The target is a DUF4406 domain-containing protein from Mucilaginibacter. Its binding site is largely helical, with nonpolar side chains such as Met16, Ile24, Val42 and Phe43 lying alongside Thr20, Glu27, Gln28 and Tyr31, and a loop carrying Leu44, Asp45 and His46.

Correction of order aside, the two chains are as follows.

Target sequence: MKQGVYISGKITGLPMQEVTDKFIKAEQYLYKAGFREIINPVFLDHSANKTEDHDQYMKTDIKSMMDCNTIYVLPCWKDSKGAKIELQLAIQLNFNIIWGD

Starting binder sequence: SLVEEFIAVAVKIVALNKSNPGEFAKQRPALFREFERVAQRYVKAMRRVGPQRGRDALRALELIRMAGRAKTSRAMLRLTQEALQSVKKAAD

Co-folded model of the target and the binder:
Amino acid sequence: MKQGVYISGKITGLPMQEVTDKFIKAEQYLYKAGFREIINPVFLDHSANKTEDHDQYMKTDIKSMMDCNTIYVLPCWKDSKGAKIELQLAIQLNFNIIWGD
Amino acid sequence: SLVEEFIAVAVKIVALNKSNPGEFAKQRPALFREFERVAQRYVKAMRRVGPQRGRDALRALELIRMAGRAKTSRAMLRLTQEALQSVKKAAD
């Protein structure tokens, strides 16, 4: 299992400033905590999902998550179908779980 | 720190691109000017640490310039991420 940390949280449907601030703070926190392999989904290329196919979007995120052994869960996760799926998968795969502020 | 500033501007660019592409298109020139300014300060700081750190920092700056010129969102994201990863990995 790889040593990376995956940041999980709601991106769509939130104000632009809130998304940028939360994902910036998460990346900065994990860097300061000593993580160097940080998978921030804002960097993931979803352009191969040329339609609004949410399933393909989720597959891209899950593939990247499989390179990790730790999940960082942003506080808005309960409002995100994607984040809930990622958290459940992380639990079943025995990821280390870090709860974000 | 300069690394935290680097993280902030890199993540802001890619998060804005993903959440509001129209607004990103408007802000892109200013965002990449800021990214270059932070990277130039990082180069200056790393040259004081040593020649290898200076060379690695110059590579990160070049990646940022390439990201600013990139014709596709995919290329821009990859180049920005590569620059950020190199800066994060250079720190102890």
């Amino acid at each position: 299992m790889k040593q990376g940390v995956y940041i999980s949280g709601k991106i769509t449907g939130l104000p632009m400033q809130e998304v940028t601030d939360k994902f910036i703070k998460a990346e900065q926190y994990l860097y300061k905590a000593g993580f160097r392999e940080i998978i921030n989904p804002v960097f993931l290329d979803h352009s191969a999902n040329k339609t609004e196919d949410h399933d393909q979007y989720m597959k891209t995120d899950i593939k990247s998550m499989m390179d990790c052994n730790t999940i960082y869960v942003l506080p808005c996760w309960k409002d995100s179908k994607g984040a809930k799926i990622e958290l459940q998968l992380a639990i079943q795969l025995n990821f280390n779980i870090i709860w974000g502020d | 720190s300069l690394v935290e500033e680097f993280i902030a501007v890199a993540v802001k660019i890619v998060a804005l691109n993903k959440s509001n592409p129209g607004e990103f298109a408007k802000q892109r020139p200013a965002l990449f000017r800021e990214f270059e300014r932070v990277a130039q300060r990082y180069v200056k700081a790393m040259r004081r640490v040593g020649p290898q750190r200076g060379r690695d920092a110059l590579r990160a700056l070049e990646l940022i310039r390439m990201a600013g010129r990139a014709k596709t969102s995919r290329a821009m994201l990859r180049l920005t991420q590569e620059a950020l990863q190199s800066v994060k990995k250079a720190a102890d």

The binder is a 92-residue miniprotein that meets the site with helices 1 and 4. All structures and changes in binding described here come from computation, not experiment. Each mutant is made from the working design, the best so far, and compared with it.

The first mutant changes Ser19 to Gln in helix 1 and is predicted to bind more weakly. Serine only grazes the target's Met16, whereas glutamine rests against both Met16 and Val19. Contacts elsewhere are reshuffled, with binder Ala15 losing target Val42, for example, which may outweigh the local gain.

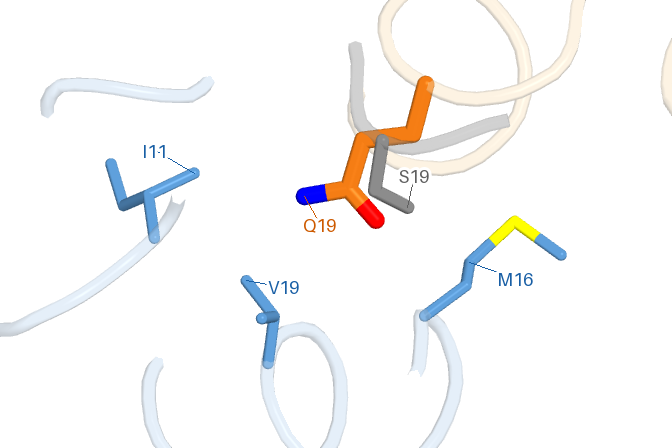
Ser19 to Gln beside target Ile11, Met16 and Val19, with the old side chain gray, the new one orange and target residues blue. Here and below, any dashes link polar atoms that lie close in one sampled model; some don't hold up in repeat predictions, and the text doesn't count them.

Changing Ala8 to Leu and Leu84 to Phe is predicted to impair binding greatly. Binder Ala8 lies at the fringe of target Ile24 and Gln28, and Leu84 sits against target Phe43. The mutant cannot be placed reliably on the target. Added bulk may keep the helices from seating, but either edit could be responsible.

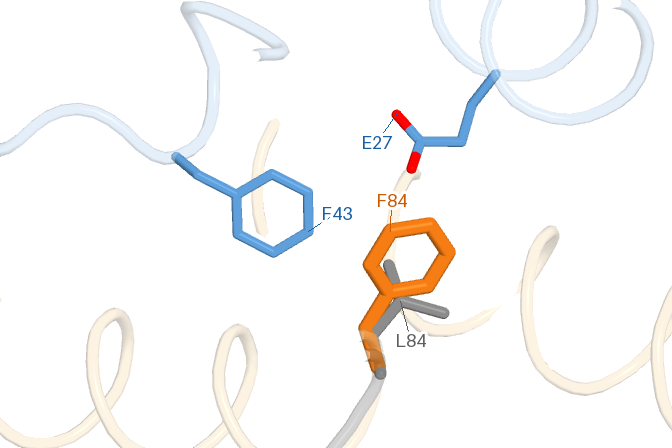
Leu84 to Phe, overlaid on the earlier pose near target Glu27 and Phe43.

With Asp92 to Tyr, at the binder's C-terminus, the mutant is predicted to bind more tightly. Aspartate only brushes target Arg36, and tyrosine finds no lasting partner, so local contacts do not explain the gain. The binder as a whole shifts: its Val11 and Val14 gain target Thr20, while its Val3 and Glu4 give up contacts around target Tyr31 and Lys32. This mutant becomes the working design.

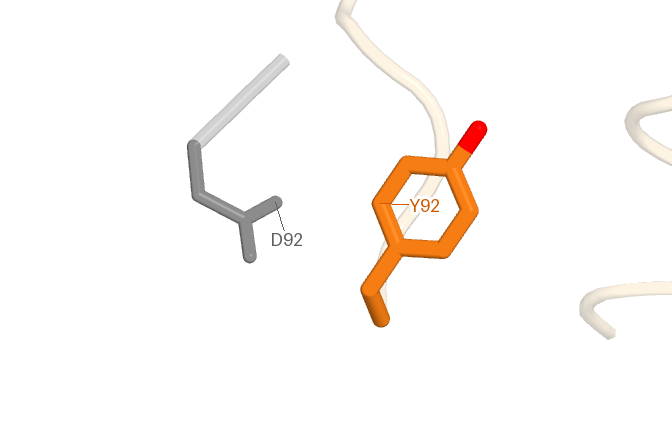
Asp92 to Tyr, with the old binder overlaid on the new pose and no target residue near enough to draw.

Arg53 to Pro, in helix 3, leaves predicted binding about the same. Neither residue keeps a contact with the target. Proline often disrupts helices but seems tolerated here, and the working design stays as it is.

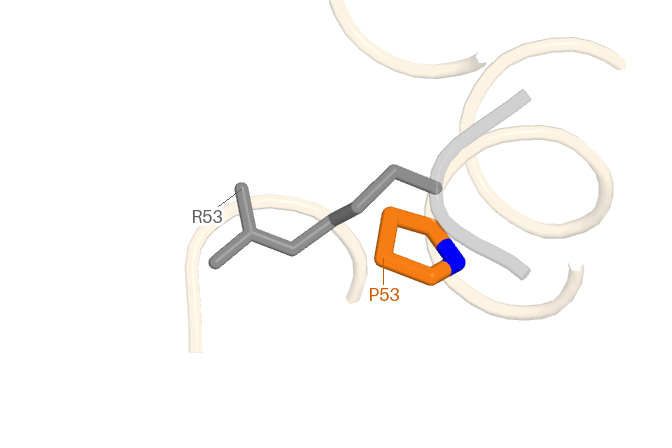
Arg53 to Pro, with no target residue near enough to draw.

The mutant combining Val14 to Ile and Gln85 to Ile is predicted to bind worse. Binder Val14 touches target Thr20, Val42 and Phe43, and isoleucine loses Val42. At position 85, isoleucine stays against target Tyr31 but cannot make glutamine's hydrogen bond to target Glu27. Either loss could contribute, and a more hydrophobic surface need not be a better fitting one.

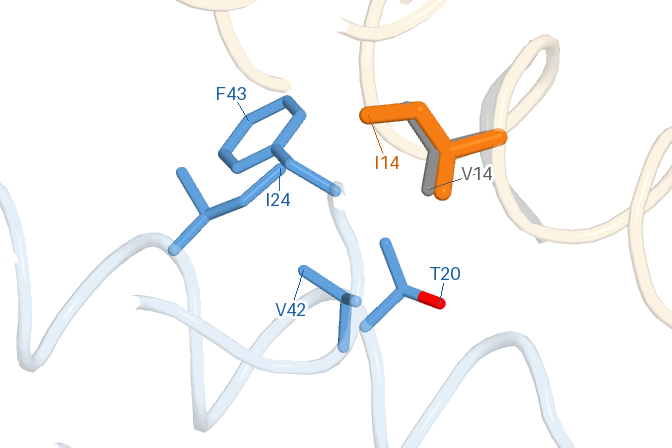
Val14 to Ile among target Thr20, Ile24, Val42 and Phe43.

Ser19 to Glu makes no clear difference to predicted binding. In the shifted pose, serine already lies against target Met16, and glutamate does the same. The new charge gains no partner, which may be why it brings no benefit.

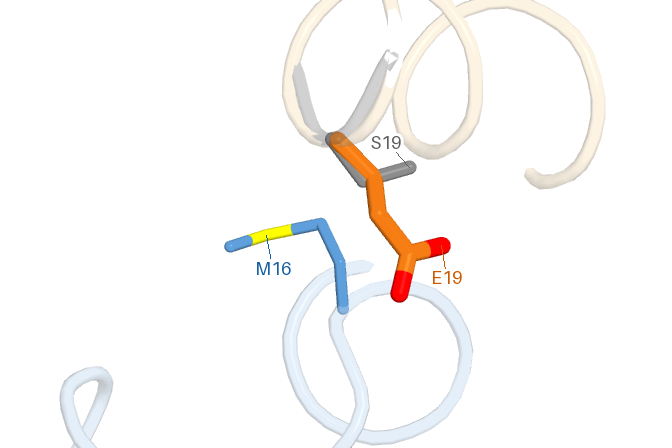
Ser19 to Glu next to target Met16.

Ala15 to Ser together with Leu84 to Ala is predicted to weaken binding sharply. Binder Ala15 nestles against target Met16, Gln17 and Thr20, while Leu84 spans target Ile24 and Phe43. One edit adds a hydroxyl in a packed spot and the other removes most of a nonpolar side chain. Both are plausible costs, though no dependable model of this complex emerges.

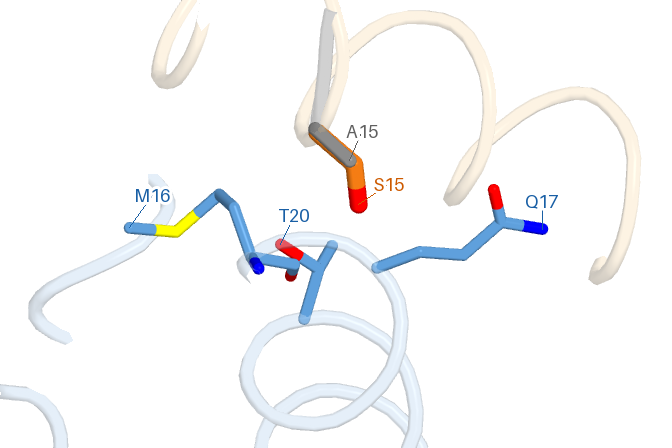
Ala15 to Ser, overlaid on the earlier pose near target Met16, Gln17 and Thr20.

A mutant carrying Ala15 to His and Gln81 to Ala is predicted to bind far more weakly. Histidine may crowd the space beside target Met16 and Thr20. Alanine cannot supply the hydrogen bonds that binder Gln81 makes to the target's Glu27 and Ile38 backbone. The mutant's position on the target is uncertain, and the two effects cannot be separated.

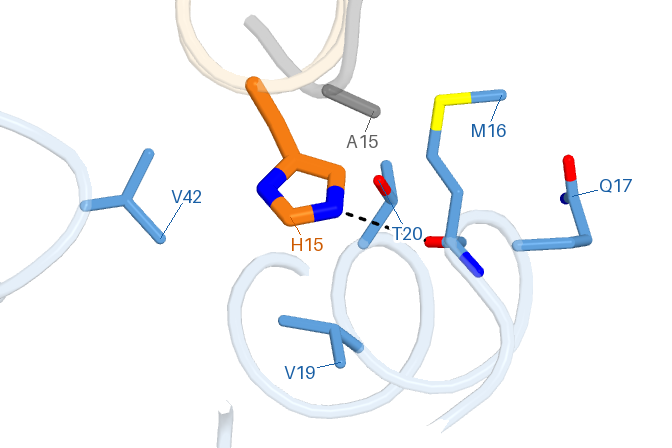
Ala15 to His with target Met16, Gln17, Val19, Thr20 and Val42.

Arg74 to Tyr and Leu77 to Val, both in helix 4, are together predicted to impair binding severely. Beforehand, Arg74 lies on target Asp45 and Leu77 on target Phe43. Afterwards the binder docks differently: Tyr74 meets the target's Ile24, Glu27 and Gln28, and Val77 has no stable partner. The new contacts apparently make a poor substitute for the earlier arrangement.

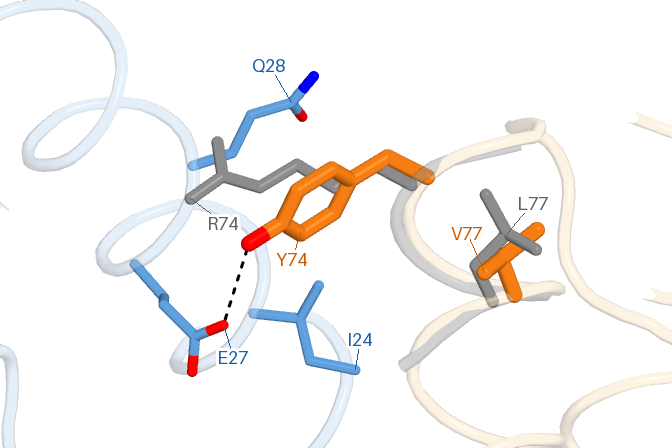
Arg74 to Tyr and Leu77 to Val, with the old binder overlaid on the new pose and target Ile24, Glu27 and Gln28 drawn.

Pairing Lys18 to Arg with Leu77 to Asp gives a mutant predicted to bind much worse. Binder Lys18 runs along the target's Met16 and Val42 and hydrogen bonds to its His46 and Leu44 backbone. Arginine keeps the charge but has a broader tip that may not fit, while Asp77 would put a charge against target Phe43. Both explanations are tentative, since the mutant has no well-defined placement.

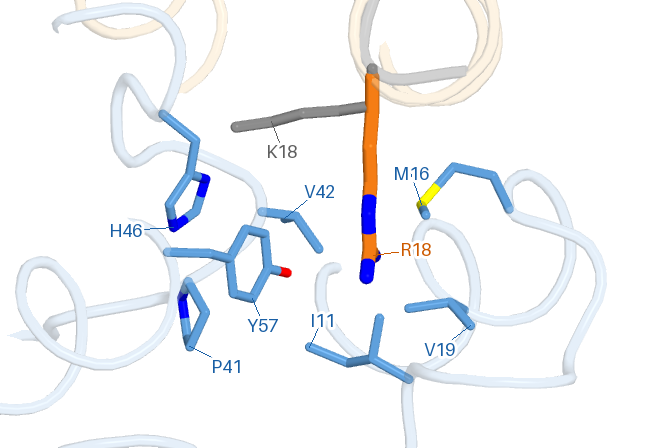
Lys18 to Arg, overlaid on the earlier pose near target residues including Met16, Val42 and His46.

The single edit Thr80 to Tyr is predicted to impair binding greatly. Both side chains make only glancing contact with target Phe43, so the contacts leave the loss unexplained. The large ring may be hard to accommodate at this point on helix 4.

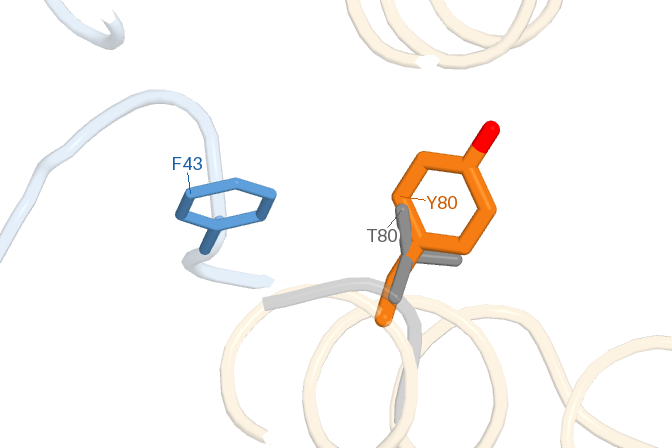
Thr80 to Tyr beside target Phe43.

With Leu77 to Gln and Lys89 to Glu, the binder is predicted to bind far more weakly. No reliable pose is found. Binder Lys89 has no regular target partner, so suspicion falls on the loss of leucine against target Phe43. Every mutant that replaces Leu77 fares badly, although each also carries a second edit.

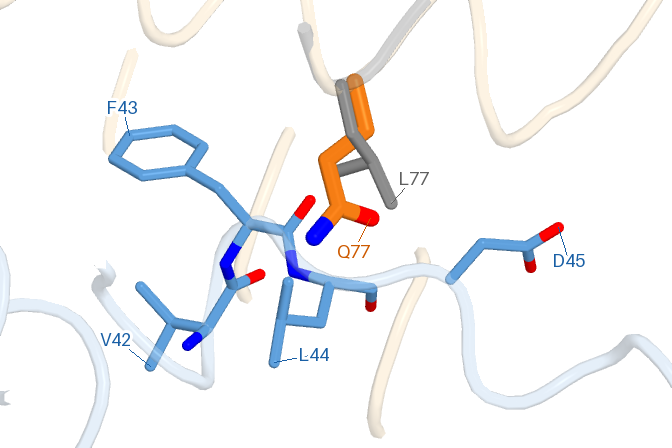
Leu77 to Gln, overlaid on the earlier pose near target Val42, Phe43, Leu44 and Asp45.

Combining Arg53 to Pro with Lys88 to Trp is predicted to improve binding greatly. Binder Lys88, which forms a salt bridge with target Glu27 in the starting design, has no persistent contact in the shifted pose. Tryptophan lays its broad ring across the target's Ile24, Glu27, Gln28 and Tyr31, and binder Tyr92 gains a hydrogen bond to target Gln28. Pro53 stays clear of the target and is neutral on its own, so tryptophan is the likely source of the gain. Both edits join Tyr92 in the working design.

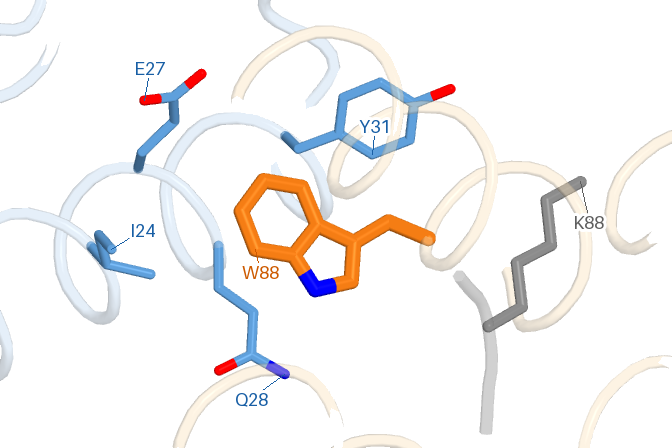
Lys88 to Trp with target Ile24, Glu27, Gln28 and Tyr31.

Gln81 to Lys leaves predicted binding essentially unchanged. Lysine trades the hydrogen bond to target Glu27 for a salt bridge, while keeping the contacts with the target's Ile38 backbone and Phe43. The cost of stripping water from the charges may cancel their attraction. The edit is not kept.

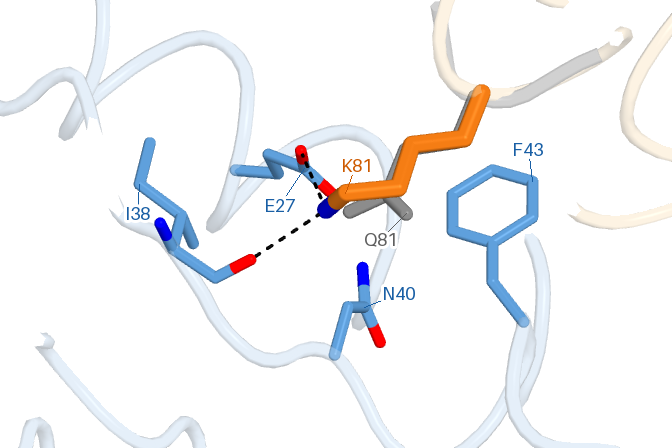
Gln81 to Lys among target Glu27, Ile38, Asn40 and Phe43.

The mutant with Gln81 to Asp is predicted to bind about as well as the working design. Aspartate still touches target Phe43, but loses both hydrogen bonds and brings a like charge near target Glu27. That this goes unpenalized suggests the polar contacts at position 81 contribute little overall. Glutamine remains in place.

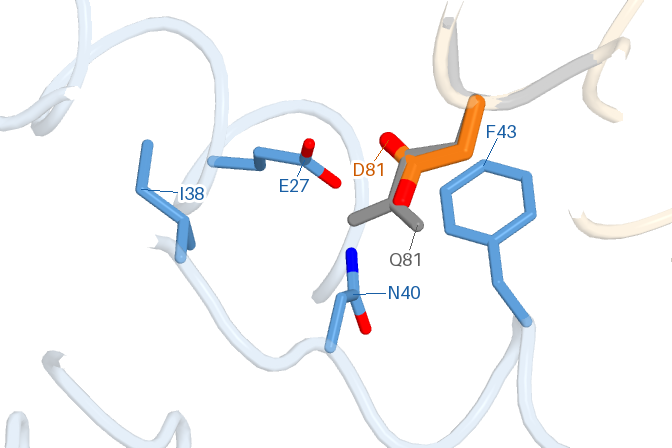
Gln81 to Asp among target Glu27, Ile38, Asn40 and Phe43.

Changing Ala15 to Ile and Lys18 to Phe is predicted to impair binding. Isoleucine keeps target Met16 and Gln17 and adds Thr20. Phenylalanine reaches the target's Met16, His46 and Tyr57, but loses Val42 and the hydrogen bonds to His46 and the Leu44 backbone. The extra packing may not repay those bonds, though neither edit is tested alone.

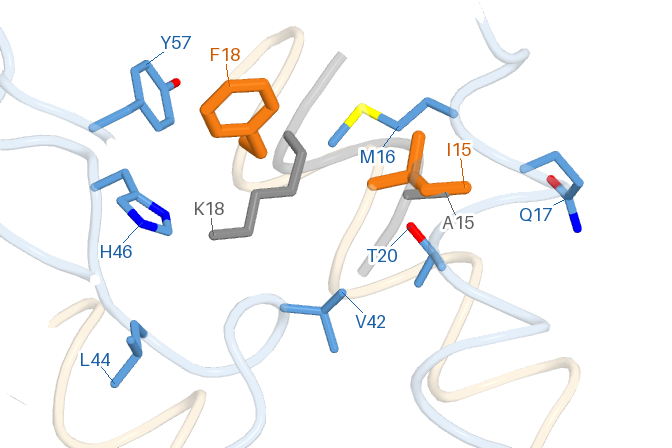
Ala15 to Ile and Lys18 to Phe with target residues including Met16, Thr20, Leu44, His46 and Tyr57.

The best design overall carries Arg53 to Pro, Lys88 to Trp and Asp92 to Tyr, and is predicted to bind far more tightly than the starting binder.

Final binder sequence: SLVEEFIAVAVKIVALNKSNPGEFAKQRPALFREFERVAQRYVKAMRRVGPQPGRDALRALELIRMAGRAKTSRAMLRLTQEALQSVWKAAY

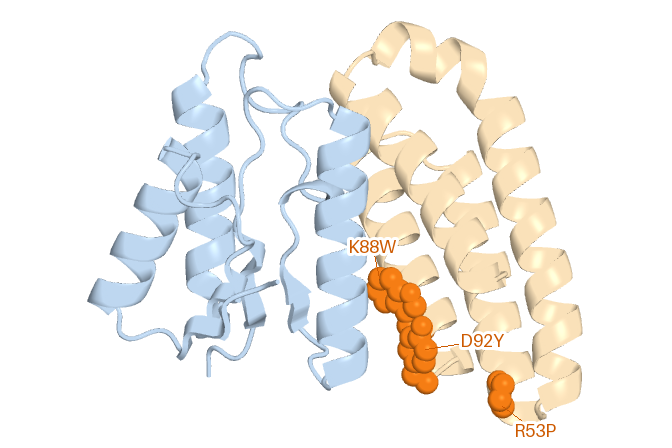
The final complex, with the target pale blue, the binder pale orange and side chains that differ from the start as orange spheres.

For this target, the predictions favor two helices with closely fitted, mostly nonpolar faces. On helix 4, the clearest gain comes with tryptophan at position 88, covering the target's surface from Ile24 to Tyr31. Leucines at binder positions 77 and 84 meet target Phe43 and Ile24, Gln85 hydrogen bonds to target Glu27, and tyrosine is preferred to aspartate at the C-terminus. On helix 1, the favored design keeps compact side chains, Val11, Val14 and Ala15, around target Gln17 and Thr20, with Lys18 offering hydrogen bonds to the target's loop.

Binder position 81 tolerates either charge, and position 53 accepts proline. The predictions argue against tyrosine at position 80 and glutamine at 19. Less certainly, because the evidence comes from paired edits, they also discourage replacing Ala15 or Lys18, making Leu77 shorter or polar, and changing the size of Leu84.